A methionine on a strand of the target, the putative type IV secretion lipoprotein VirB7 from Aliivibrio, lies among hydrophobic side chains where CDR-H2 of the starting antibody Fv rests. All structures and outcomes here are computed; none of these binders has been made or assayed.

Target: MKKLILTALSVLILSGCASNEQQQEIEMLADYRASILASSLPLEMGPLTLIQVKEKQGVVEMIFLDSGNGEISTNQIIEQSITTYCGSKEIRPVLKKGVAYRYLIRNARGQKQNDIFVNEQSCLDRKPTEEE

Starting Fv: VH: EVQLVQSGAEVKKPGESLKISCKGSGYDFSKASVGWVRQMPGKGLEWMGIIQSLLFMIRYSPSFQGQVTISADKSITTAYLQWSSLKASDTAMYYCARAGIGTSGGFQYWGQGTLVTVSS VL: DIVMTQTPLSSPVTLGQPASISCRSSQSLLHSSGTNYLSWLQQRPGQPPRLLIYKASNRFSGVPDRFSGSGAGTDFTLKISRVEAEDVGVYYCMQELQDPYTFGGGTKVEIK

Predicted starting complex, target first:
Amino acid sequence: MKKLILTALSVLILSGCASNEQQQEIEMLADYRASILASSLPLEMGPLTLIQVKEKQGVVEMIFLDSGNGEISTNQIIEQSITTYCGSKEIRPVLKKGVAYRYLIRNARGQKQNDIFVNEQSCLDRKPTEEE
Amino acid sequence: EVQLVQSGAEVKKPGESLKISCKGSGYDFSKASVGWVRQMPGKGLEWMGIIQSLLFMIRYSPSFQGQVTISADKSITTAYLQWSSLKASDTAMYYCARAGIGTSGGFQYWGQGTLVTVSS
Amino acid sequence: DIVMTQTPLSSPVTLGQPASISCRSSQSLLHSSGTNYLSWLQQRPGQPPRLLIYKASNRFSGVPDRFSGSGAGTDFTLKISRVEAEDVGVYYCMQELQDPYTFGGGTKVEIK
């Protein structure tokens, strides 16, 4: 009984430490990326304006303001851009390490319009184009 | 000095693929969007779409959604316009243009154009 | 789509005389920020377009002061105070308020 408890405790401690070190690396990568994006704000992209970027627990949280104009669906724009993101030589490796991106879109009245997460699993689910 | 230099003229057959390029210099490529504009022979200007390369945020005109692919490679400061299967009706001049930054506006700088000719 | 209508379609002018080009949009181009998202472009024969005016009235860097833009909402004007030989070409208005961005049909300026 005591030997099994000590063994189980040792395993939990080791797993916790490895998990904490991995999470710290993820958070550092996300914070670095968020800092780069934040230095470019505000970033205007037609109907969308990126107004805030911050790191939250390994997630690069991007807050957009949507002007609500045009015939083009904002959701379609984001989905197309995420597909391209998954093929990016710059971004895909960061996703593979465990960083995620959050696309939080607010309409002109400040209401949440879209809330989309992109991580490595999101890319695996999309079957990216096999072309270069 | 801000410059946009496009790839050279293309002569293609219907059904062939094509990828044309627009290389930007003299500015921070990731901070400005690059748009694509078509001008058919003897006609006016048509907005095809635009890319913000830092975020890979891409917007298409409904007339071109599904007809072309817009992309960019920040490491070589280059935007692309691509067809998987060209049609004779794709014969046109294609311009890239850099959008304004910050409080400015308009398509401020233009490439020299790429003439695409698609004929049997 | 916002339809952009330019008049006249053709504007023959005498050197040194003024020219005026009208652009009317099917919807207001006035953003809630107070900005009108209207640009004017010049395309000289055989050349790419060139930005003249952005946000209705702001002259882009390097554009001569004989070019001026005015108007708001749905009605905009480009003026050339003294037409020079180098001003020959086609002029387009363009809106950037909403997708898809749309252009006017163009106004051809020529010397009489």

H: and L: mark the binder's heavy and light chains, and target residues have no prefix. Numbering is sequential along each chain.

## Mutant 1

What does aspartate in place of H:Leu54 do?

Prediction: The mutant ranks lower than the start. This CDR-H2 leucine rests against helical Leu37, which probably suits a charge poorly, though the new pose is uncertain.

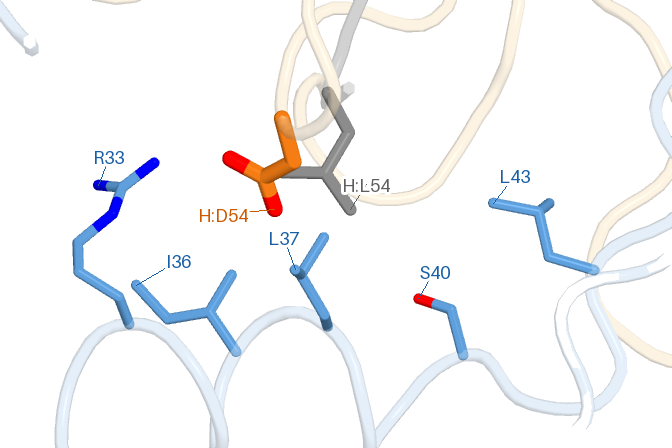
Aspartate in place of H:Leu54 near Leu37, Ser40 and Leu43, with the old side chain gray, the new orange and target residues blue. Each close-up shows one of several predicted models, with close polar atoms joined by dashes; only those that persist from model to model count as bonds in the text.

## Mutant 2

How does tyrosine in place of H:Leu55 fare?

Prediction: The modelled interaction gets far weaker. Leucine nestles among Leu37, Leu43, Met45 and Leu50. No reliable pose emerges with tyrosine, whose ring may be too large for this pocket.

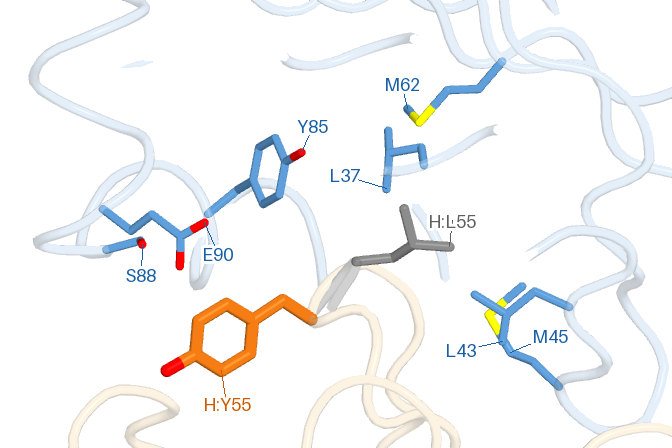
Tyrosine in place of H:Leu55, overlaid on the earlier pose, near Leu37, Met45 and Tyr85.

## Mutant 3

What follows from lysine in place of L:Asp99 in CDR-L3?

Prediction: This mutant is far inferior by the score. Aspartate only grazes Pro47, and lysine cannot be placed reliably. Charge reversal may matter, but the contacts do not explain the drop.

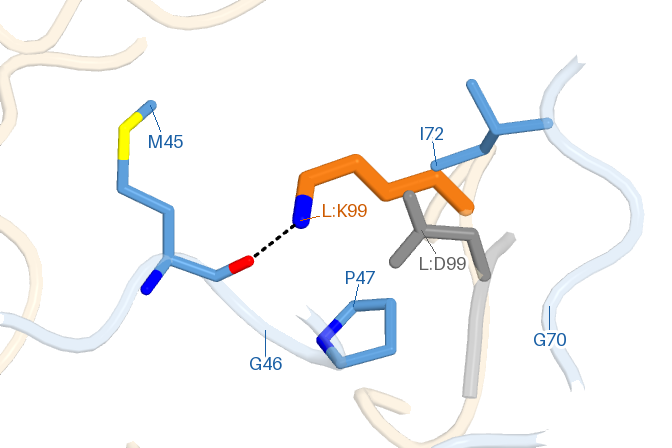
Lysine in place of L:Asp99, near Pro47 and Ile72.

## Mutant 4

What about isoleucine in place of H:Met57?

Prediction: The rank is essentially unchanged, so the start remains the current lead. Methionine reaches Met45, Phe64 and Tyr103 on the target's strands, whereas isoleucine keeps only Phe64. New packing and a hydrogen bond between H:Gln65 and Gln80 may compensate.

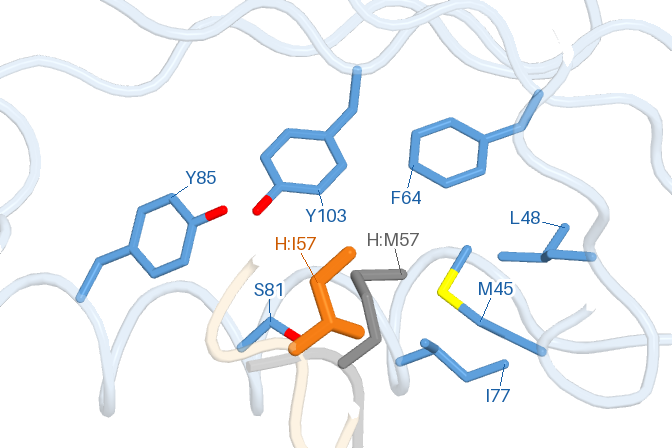
Isoleucine in place of H:Met57, near Met45, Phe64 and Tyr103.

## Mutant 5

How do isoleucine in place of H:Leu54, glycine in place of H:Met57 and arginine in place of L:Asp99 combine?

Prediction: The combination ranks far lower, with an unresolved pose. Glycine removes the side chain touching Met45, Phe64 and Tyr103, and arginine repeats the charge reversal beside Pro47. Either could hurt, as could reshaping the Leu37 contact.

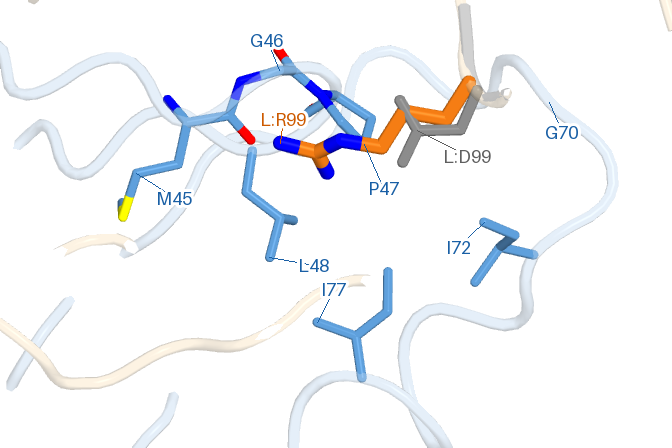
Arginine in place of L:Asp99, overlaid on the earlier pose, near Pro47 and Ile72.

## Mutant 6

Where does leucine in place of H:Ile58 rank?

Prediction: It ranks lower than the current lead. Isoleucine lies against helical Thr84, while leucine's placement is uncertain. Both are hydrophobic and equal in size, so branching may matter.

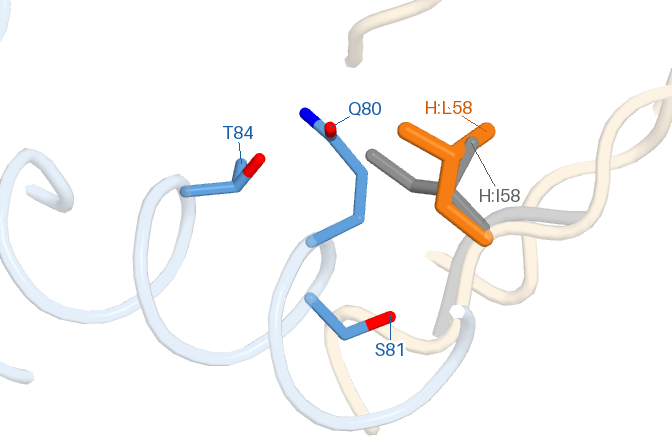
Leucine in place of H:Ile58, overlaid on the earlier pose, near Gln80 and Thr84.

## Mutant 7

What comes of leucine in place of H:Gln52, glutamate in place of H:Arg59 and serine in place of L:Tyr101?

Prediction: The modelled interaction gets much weaker, with no dependable pose. Originally, glutamine meets Leu43 and Met45, arginine meets Ile77, and tyrosine brushes Gly46. Shortening arginine and reversing its charge may contribute, but the effects cannot be separated.

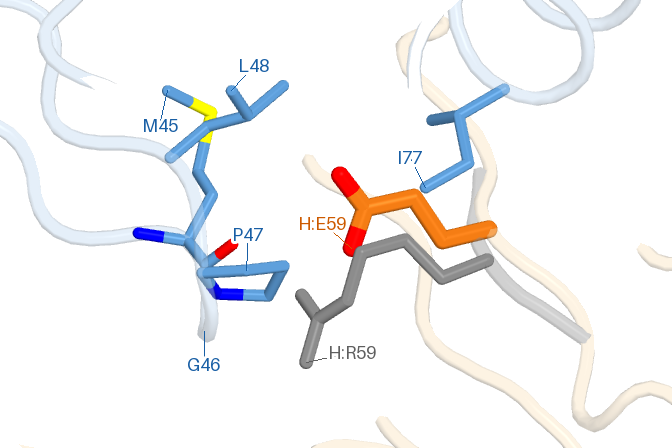
Glutamate in place of H:Arg59, overlaid on the earlier pose, near Met45 and Ile77.

## Mutant 8

How does glycine in place of H:Lys31 in CDR-H1 compare?

Prediction: It is inferior by the score. Lysine only skims Ser40 and Leu43, and the mutant's arrangement is unclear, so the contacts offer little explanation.

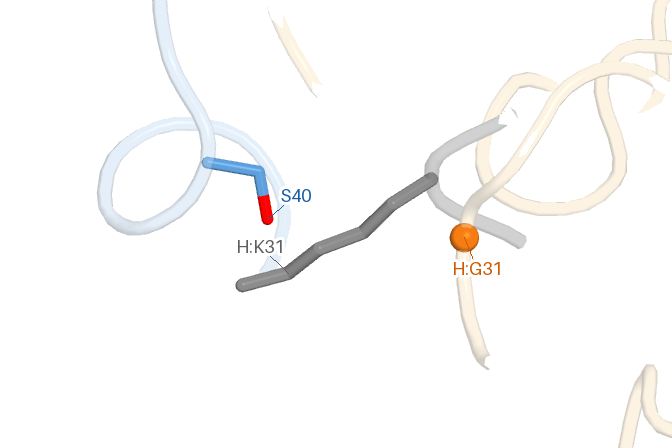
Glycine in place of H:Lys31, near Ser40.

## Mutant 9

What does isoleucine in place of H:Leu55 do?

Prediction: The mutant ranks higher and becomes the current lead. Isoleucine keeps Met45 and trades Leu37, Leu43 and Leu50 for Phe64. Meanwhile H:Met57 gains Leu48 and Ile77, and L:His31 hydrogen-bonds to Ser67. Considering tyrosine too, the pocket seems to favor a compact, suitably branched hydrophobe.

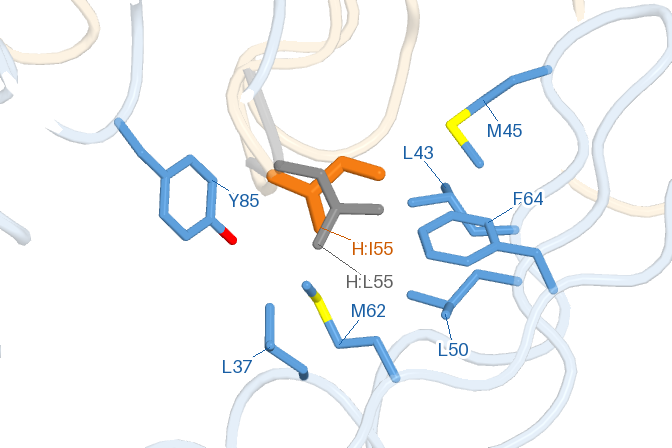
Isoleucine in place of H:Leu55, near Met45 and Phe64.

## Mutant 10

What happens with glutamate in place of H:Leu54, tryptophan in place of H:Phe56 and serine in place of H:Met57?

Prediction: By the score, the result is far inferior. Its pose is unsettled. Glutamate and serine replace hydrophobic partners of Leu37 and the Met45 patch, while tryptophan may crowd phenylalanine's neighbors Thr84, Tyr85, Ser88 and Ile91. Any of these could contribute.

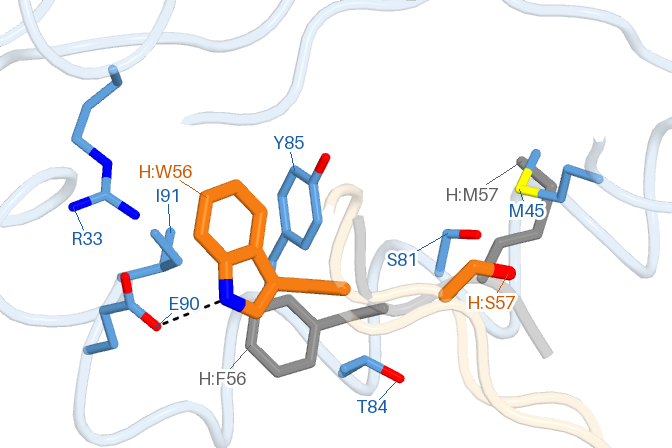
Tryptophan in place of H:Phe56 and serine in place of H:Met57, near Met45, Tyr85 and Ile91.

## Mutant 11

How do asparagine in place of H:Gln52, leucine in place of H:Ser53 and leucine in place of H:Phe107 fare?

Prediction: The modelled interaction gets stronger, and all three mutations carry forward. Asparagine keeps Met45 but releases Leu43; the other two positions make no steady target contact before or after.

Elsewhere, H:Leu54 gains Ser40, and in CDR-H3, H:Thr103 and the H:Ser104 backbone hydrogen-bond to Glu44. These gains may outweigh the lost packing of H:Phe56 against Ser88 and L:His31 against Ser67, and the lost hydrogen bond from H:Arg59 to the Met45 backbone. No single mutation can be credited.

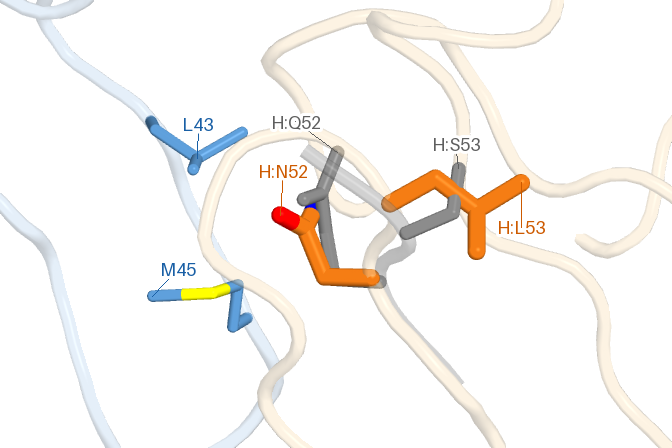
Asparagine in place of H:Gln52 and leucine in place of H:Ser53, with Leu43 and Met45.

## Mutant 12

What about tryptophan in place of H:Leu54, glutamine in place of H:Ile58 and histidine in place of H:Thr103?

Prediction: Together they rank far lower. Tryptophan adds Ile36 and a hydrogen bond to the Leu37 backbone, while glutamine adds Gln80 and a hydrogen bond to Thr84. However, histidine merely rests against Glu44, which loses its hydrogen bonds with H:Gly102, H:Thr103 and H:Ser104, and H:Ile55 loses a Leu37 contact present in the current lead. Those losses plausibly outweigh the gains.

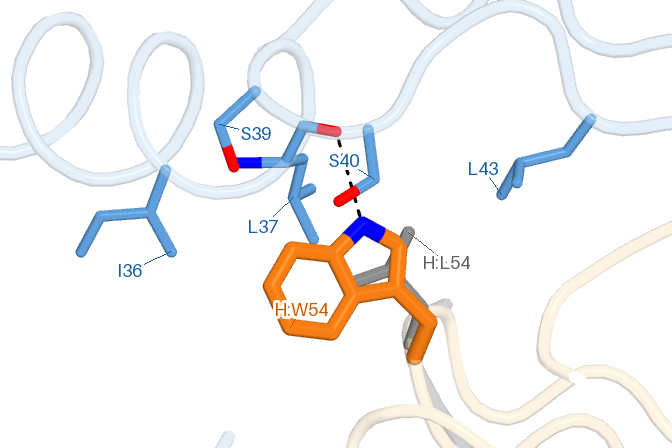
Tryptophan in place of H:Leu54, near Ile36, Leu37 and Leu43.

## Mutant 13

How does leucine in place of H:Phe56 compare?

Prediction: It is superior by the score and becomes the current lead. Leucine retains Thr84 and Tyr85 but gives up Glu90 and Ile91. L:Tyr37 now meets Glu44, while H:Met57 loses Leu48, H:Ile58 loosens from Thr84, and the L:Asp1 backbone loses its hydrogen bond to Glu71. These contacts do not readily explain the improvement.

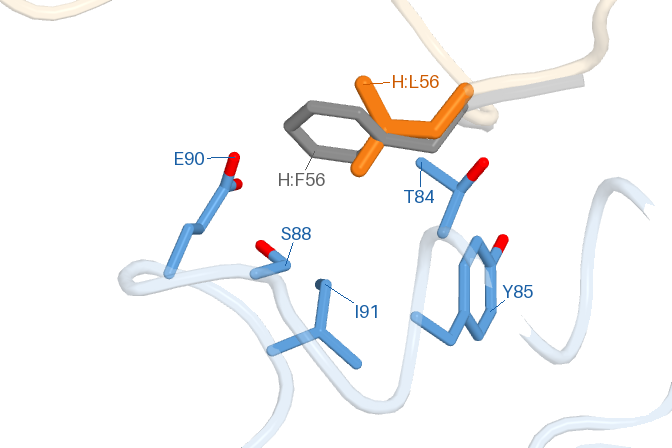
Leucine in place of H:Phe56, near Thr84, Tyr85 and Ile91.

## Mutant 14

What follows from isoleucine in place of H:Arg59?

Prediction: The modelled interaction gets far weaker. Arginine lies along Met45 and Ile77, whereas isoleucine yields no trustworthy pose. Length or positive charge may matter; the earlier glutamate also sacrifices both.

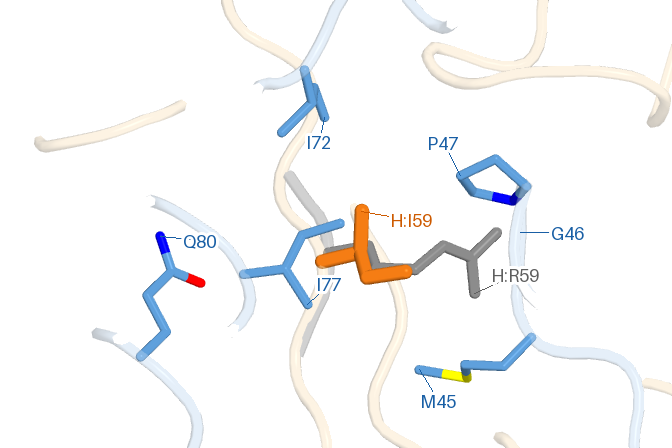
Isoleucine in place of H:Arg59, near Met45 and Ile77.

## Mutant 15

Where does proline in place of H:Ile58 rank?

Prediction: It ranks much lower than the current lead. Proline presses against Gln80, Ser81 and Thr84, which isoleucine now only brushes. Yet H:Leu54 loses Ser40, H:Leu56 loses Thr84, and H:Gly102 loses its backbone hydrogen bond with Glu44. Proline's rigid ring may distort CDR-H2.

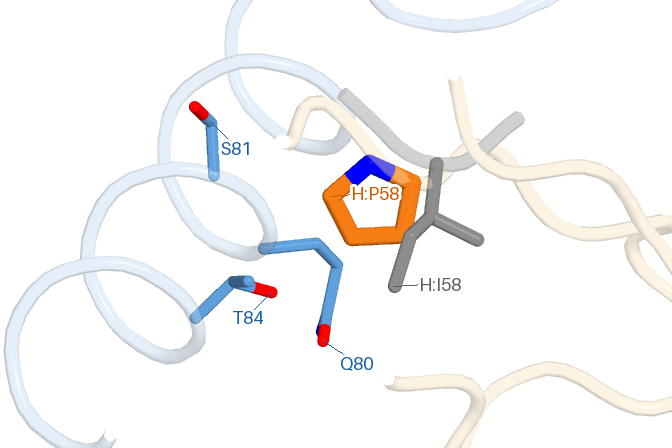
Proline in place of H:Ile58, near Gln80, Ser81 and Thr84.

## What the target wants

Mutant 13 is the overall best and ranks far higher than the start. It carries H:Asn52, H:Leu53, H:Ile55, H:Leu56 and H:Leu107, and its predicted interface is confident.

Final Fv: VH: EVQLVQSGAEVKKPGESLKISCKGSGYDFSKASVGWVRQMPGKGLEWMGIINLLILMIRYSPSFQGQVTISADKSITTAYLQWSSLKASDTAMYYCARAGIGTSGGLQYWGQGTLVTVSS VL: DIVMTQTPLSSPVTLGQPASISCRSSQSLLHSSGTNYLSWLQQRPGQPPRLLIYKASNRFSGVPDRFSGSGAGTDFTLKISRVEAEDVGVYYCMQELQDPYTFGGGTKVEIK

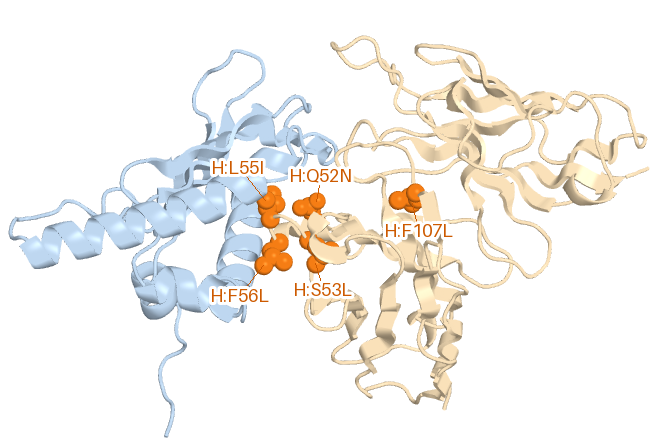
The final complex, with the target pale blue, the binder pale orange and side chains differing from the start as orange spheres.

The predictions favor a largely hydrophobic CDR-H2 with moderately sized side chains: H:Leu54 against Leu37, H:Ile55 and H:Met57 against Met45 and Phe64, and H:Leu56 against Thr84 and Tyr85. Isoleucine is tolerated in place of H:Met57, while H:Ile58 and the long H:Arg59 appear worth keeping.

Around this core, the favored model hydrogen-bonds Glu44 through H:Gly102, H:Thr103, H:Ser104 and L:Tyr37, and pairs H:Lys74 with Glu90 in a salt bridge. The predictions disfavor an acid replacing H:Leu54, a bulky ring replacing H:Ile55, leucine or proline replacing H:Ile58, glycine replacing H:Lys31, and a positive charge replacing L:Asp99.